Changes to a minibinder against an HPt domain-containing protein

The target was an HPt domain-containing protein from Magnetospirillum sp. LM-5.

Target sequence: MGRNEIGRLAHSLKSTSFLLGYQSAAECARRLELAAEAAAPSKISSLIEDLAQSLVPIFQDDSATSFRP

Starting binder sequence: QKKEKEKEEEGENNIYFRIIRRKIIKYLLAKLLKSLLNSALKMTGIPPSTKKTKKKILKKLEKYAKEVEEEEDEEMEELVEEALEEIEEVEEAQ

Every structure and effect on binding described here came from computation, not from experiment.

Variant 1. The change was I to F at position 57, in the binder's second helix, where isoleucine had rested against target A52 and V56. Predicted affinity was maintained, and the starting design remained the baseline. The phenylalanine lay against target L55, V56 and F59. It probably traded one adequate hydrophobic contact for another.

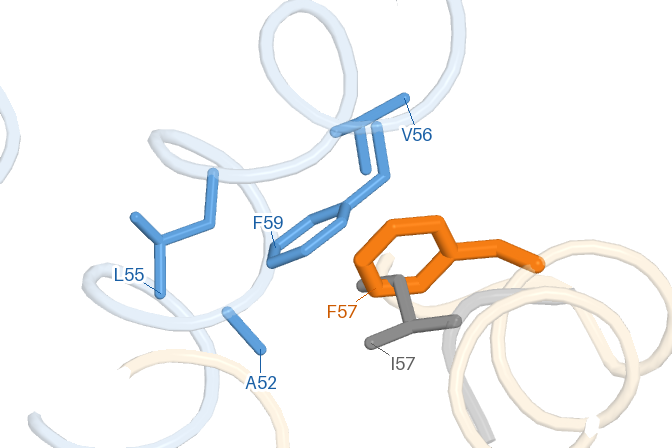
I to F at position 57 near target A52, L55, V56 and F59, with the old side chain gray, the new one orange and target residues blue. Each close-up shows one of several predicted models, with close polar atoms joined by dashes; the text goes by what most predictions agree on, which may be fewer bonds.

Variant 2. The changes were L to V at position 36 and A to L at 40, in the first helix, and I to D at 87, in the third. Binder L36 had nestled among target I6, L9, L13, L32 and I48, A40 had grazed I6 and I48, and I87 had met T16 and L19. The prediction read as a large loss in affinity, and the baseline stayed. No reliable bound arrangement emerged. Shortening a buried leucine, crowding its neighbour or putting charge on a nonpolar patch could each have been responsible.

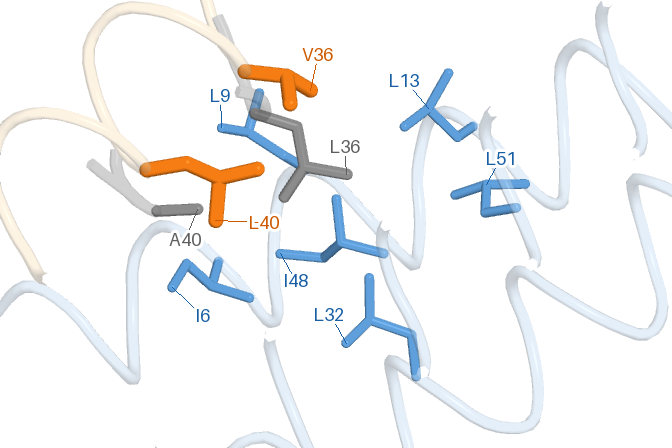
L to V at position 36 and A to L at 40, laid onto the earlier pose beside target I6, L9, L13, L32, I48 and L51.

Variant 3. The change was E to K at position 67, a second-helix site with no lasting target contact. Predicted binding deteriorated, so the change was dropped. The lysine also stayed clear of the target, although binder S49 gained a contact with target E49. The contacts did not explain the loss.

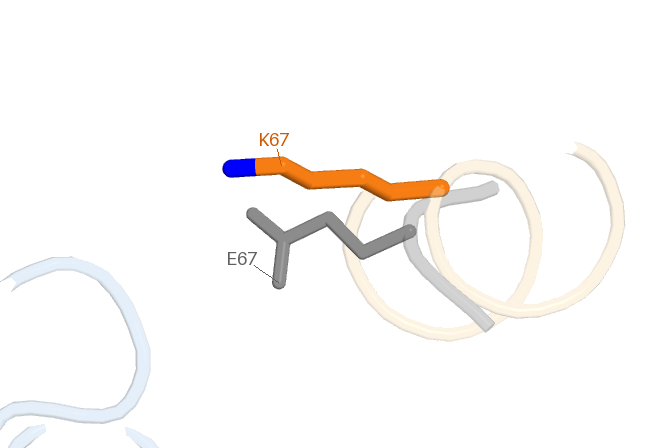
E to K at position 67, with the old binder laid onto the new pose and no target residue close enough to draw.

Variant 4. The change was I to V at position 24, in the first helix, where isoleucine had made no regular contact with the target. The outcome was a less stable modelled complex, and the baseline held. Valine made no contact either. Binder L58 gained target A52, but binder V90 lost target L19 and binder E91 lost its packing against target S12. The smaller side chain may have altered how the binder's helices sat together.

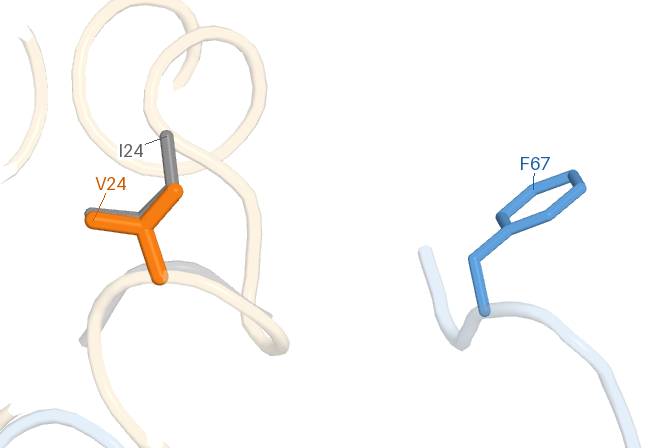
I to V at position 24, with target F67.

Variant 5. The change was A to E at position 30, in the first helix, where alanine had sat against target F59. Owing to this change, the predicted complex weakened greatly, and alanine was kept. The variant could not be placed on the target with confidence. A longer, charged side chain probably did not fit where a methyl group had met an aromatic ring.

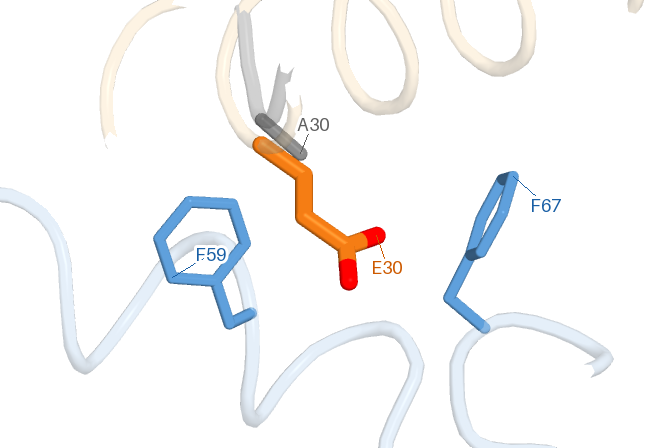
A to E at position 30, with target F59 and F67.

Variant 6. The changes were F to M at position 17 and K to L at 26, in the first helix, and P to N at 48, in the second. Only binder K26 had engaged the target, touching L20 and I58 and forming a salt bridge with D62. Predicted affinity improved greatly, and this variant became the baseline. Binder L26 lay against target L20 and Y22, while M17 and N48 stayed out of contact. Binder L29 also reached target Y22 and binder I46 reached target S45, while a few other contacts lapsed. Leucine suited its nonpolar neighbours, but the gain could not be assigned to any one change.

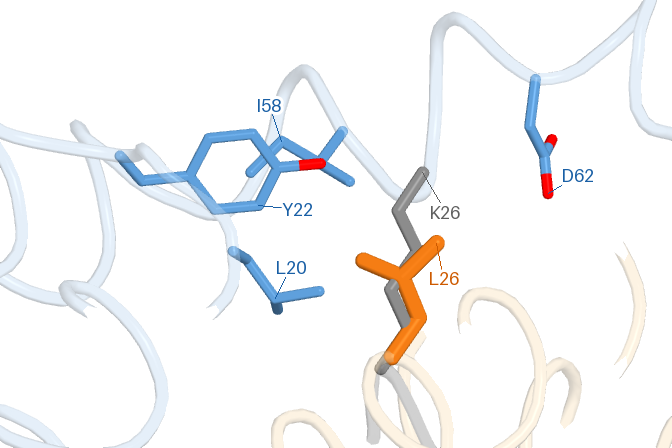
K to L at position 26, with target L20, Y22, I58 and D62.

Variant 7. The change was L to I at position 79, a third-helix site that had not engaged the target. The likely result was a large loss in affinity, and leucine was retained. Isoleucine made no target contact either, so the interface offered no explanation. Its branch close to the backbone suits helices less well and may have disturbed the binder's own packing.

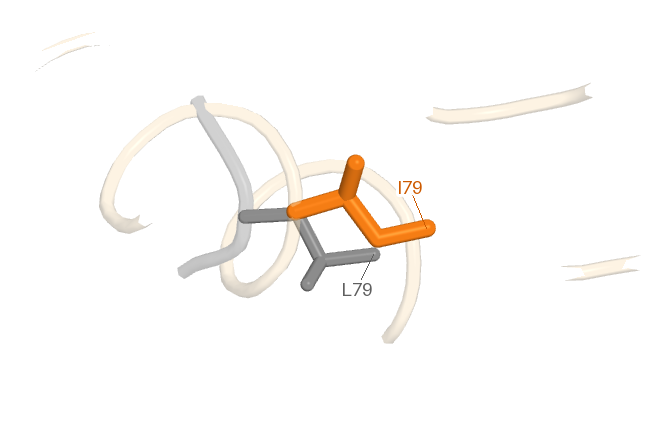
L to I at position 79, with no target residue near enough to show.

Variant 8. The change was K to F at position 54, in the second helix, where the baseline's lysine had hydrogen-bonded to target S45. Binding was predicted to improve, and this variant became the baseline. The phenylalanine rested against target I48 and E49. Covering I48, which binder L36 and A40 also touched, probably extended the hydrophobic interface enough to outweigh the lost hydrogen bond.

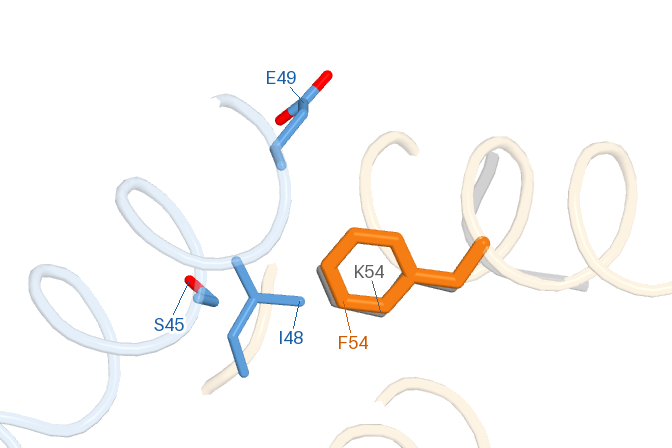
K to F at position 54, with target S45, I48 and E49.

Variant 9. The changes, all in the first helix, were L to T at position 29, A to R at 30 and S to T at 39. Binder L29 had spanned target T16, L20, Y22, L55 and F59, A30 had met F59, and S39 had brushed E5, I6 and L9. Together they severely destabilized the modelled complex, and none was kept. Binder T29 hydrogen-bonded to target T16 and retained L55 and F59, but lost L20 and Y22. Binder R30 still met target F59, and T39 touched target G2, E5 and I6. Reduced hydrophobic cover at 29 and crowding at 30 were both plausible causes.

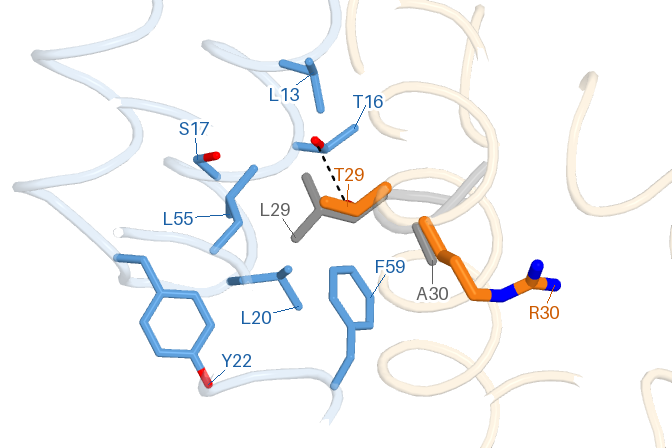
L to T at position 29 and A to R at 30, with target L13, T16, S17, L20, Y22, L55 and F59.

Variant 10. The changes were L to K at position 26 and, in the second helix, T to S at 50 and E to N at 71. Binder L26 had touched target L20 and Y22, T50 had skimmed S45 and E49, and E71 had been out of contact. With these changes, the predicted complex was about as strong as before, and the baseline stood. Binder K26 met target I58 and regained the D62 salt bridge, S50 hydrogen-bonded to target E49, and N71 touched nothing on the target. The polar contacts may have offset lost packing, or leucine at 26 may have mattered little.

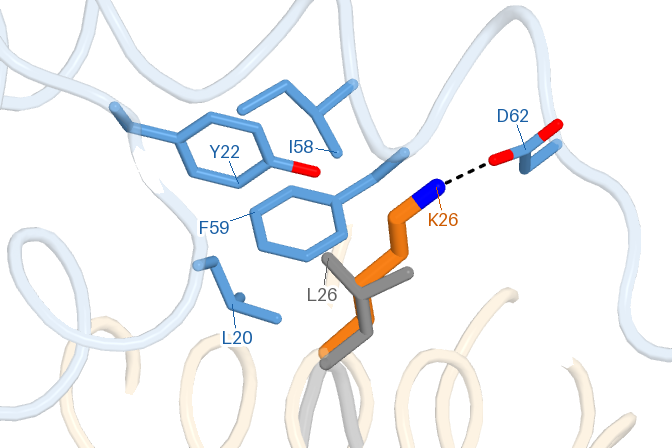
L to K at position 26, with target L20, Y22, I58, F59 and D62.

Variant 11. The change was E to K at position 67 again, now on the newer baseline, where glutamate still had no persistent target contact. Predicted affinity was maintained, and the change was not adopted. The lysine only brushed target T65. Since the same change had hurt in variant 3, its effect seemed to depend on the rest of the binder.

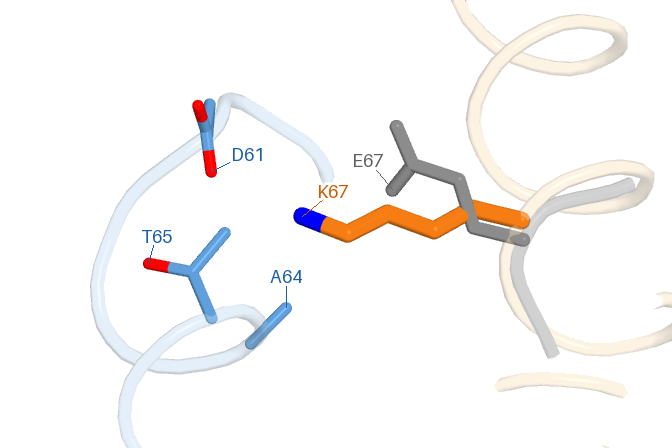
E to K at position 67, with target D61, A64 and T65.

Variant 12. The change was A to R at position 30 alone, replacing the alanine that faced target F59. This read as a large loss in predicted affinity, so the baseline stayed. Arginine still touched F59, but binder L26, E86 and V90 lost target Y22, L19 and S15 respectively, just as in variant 9. This change was therefore sufficient for a loss of that kind. Since glutamate had also fared badly here, bulk or charge of either sign probably disturbed the fit.

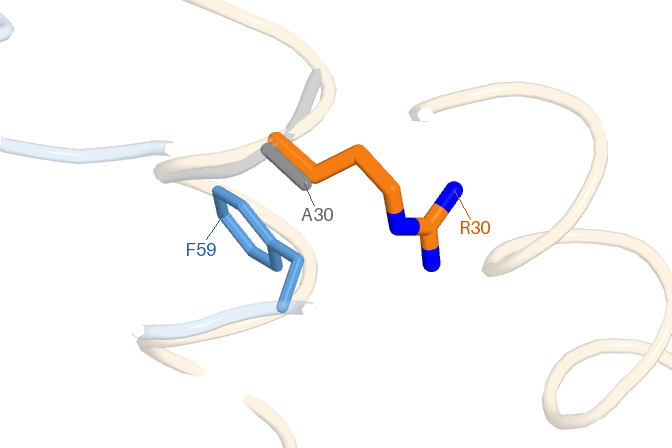
A to R at position 30, with target F59.

Variant 13. The changes were L to K at position 26, E to N at 71 and, in the third helix, M to E at 76. Only binder L26 had contacted the target, at L20 and Y22. Computed binding remained comparable, and the baseline was unchanged. Binder K26 lay along target L20, I58 and F59 and hydrogen-bonded to the I58 backbone, while N71 and E76 stayed clear. Lysine's hydrocarbon stem could apparently stand in for leucine. This further suggested that the gain in variant 6 had not rested on position 26 alone.

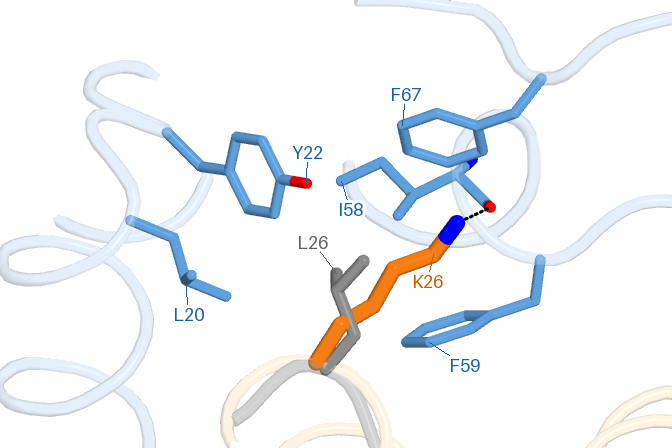
L to K at position 26, with target L20, Y22, I58, F59 and F67.

Variant 14. The change was S to T at position 39 alone, where serine had lightly touched target E5, I6 and L9. It left the modelled complex about as stable, and was not carried forward. Threonine sat more closely against E5 and I6. There seemed to be room for its extra methyl group, making it an unlikely cause of the loss in variant 9.

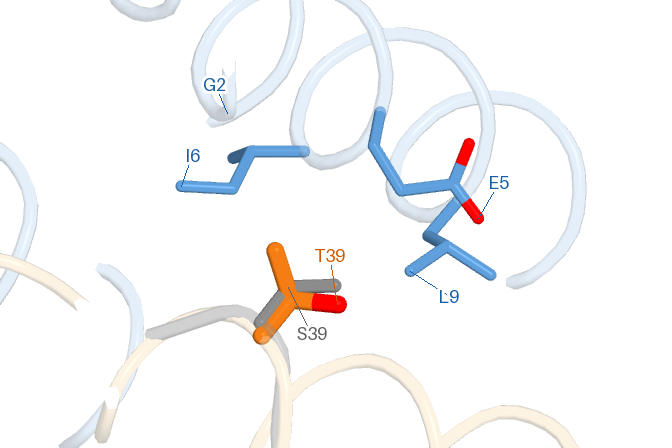
S to T at position 39, with target G2, E5, I6 and L9.

Variant 15. The changes were R to F at position 21, in the first helix, T to D at 50 and I to T at 57. Binder R21 had grazed target L19, T50 had grazed S45 and E49, and I57 had leaned on V56. The predicted complex stayed about as strong, and the baseline held. Binder F21 made no lasting contact, D50 hydrogen-bonded to target S45, and T57 only skimmed target A52 and V56. Taken with variant 1, this suggested that position 57 was permissive, although the accompanying changes could have masked a cost.

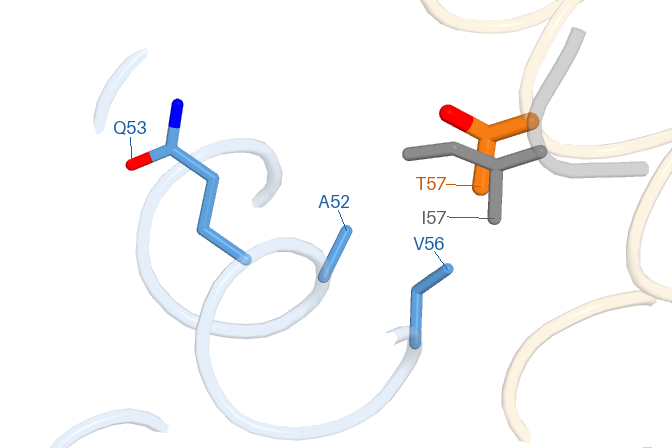
I to T at position 57, with target A52, Q53 and V56.

Variant 16. The change was E to L at position 75, in the third helix and out of contact with the target. Predicted affinity worsened, and glutamate was kept. Leucine did not reach the target either, and binder I46 lost its contact with target S45. The contacts gave no clear reason for so distant an effect.

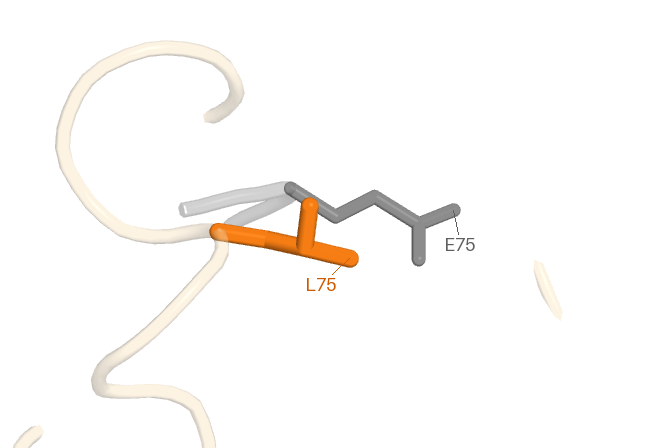
E to L at position 75, with no target residue within drawing range.

The best design overall was variant 8, which carried F to M at position 17, K to L at 26, P to N at 48 and K to F at 54. Its interface was modelled with confidence, and it was predicted to bind far better than the start.

Final binder sequence: QKKEKEKEEEGENNIYMRIIRRKIILYLLAKLLKSLLNSALKMTGIPNSTKKTFKKILKKLEKYAKEVEEEEDEEMEELVEEALEEIEEVEEAQ

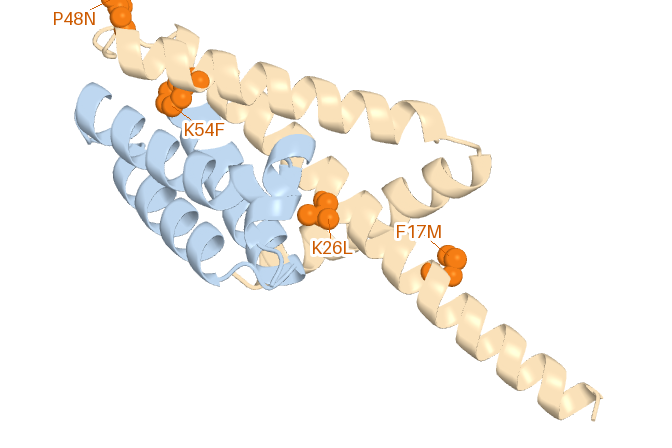
The whole final complex, with the target pale blue, the binder pale orange and the side chains that differ from the start as orange spheres.

The predictions favored a largely hydrophobic first helix laid along the target. Binder I25 and L29 covered the area around target L20, L32 and L33 met target L13 and L55 respectively, and L36 sat among target I6, L9, L13, L32 and I48. None of these was changed alone, so the case for them rested mainly on their contacts. Target F59 was surrounded by binder L29, A30, L61 and Y64, with the small alanine preferred at 30. Beside target I48, phenylalanine at binder position 54 gave the only gain traced to a single change.

Polar contacts lay toward the edges, where binder R22 hydrogen-bonded to target Y22 and the L20 backbone, E91 to H11 and S12, and Q94 to S15. Binder position 26 accepted leucine or lysine, and 39, 50 and 57 appeared tolerant. The predictions argued against long, charged side chains at 30, and against combining a smaller residue at 36 with a larger one at 40 and a charge at 87. They also favored keeping binder I24, E75 and L79, where changes were costly even without direct target contact.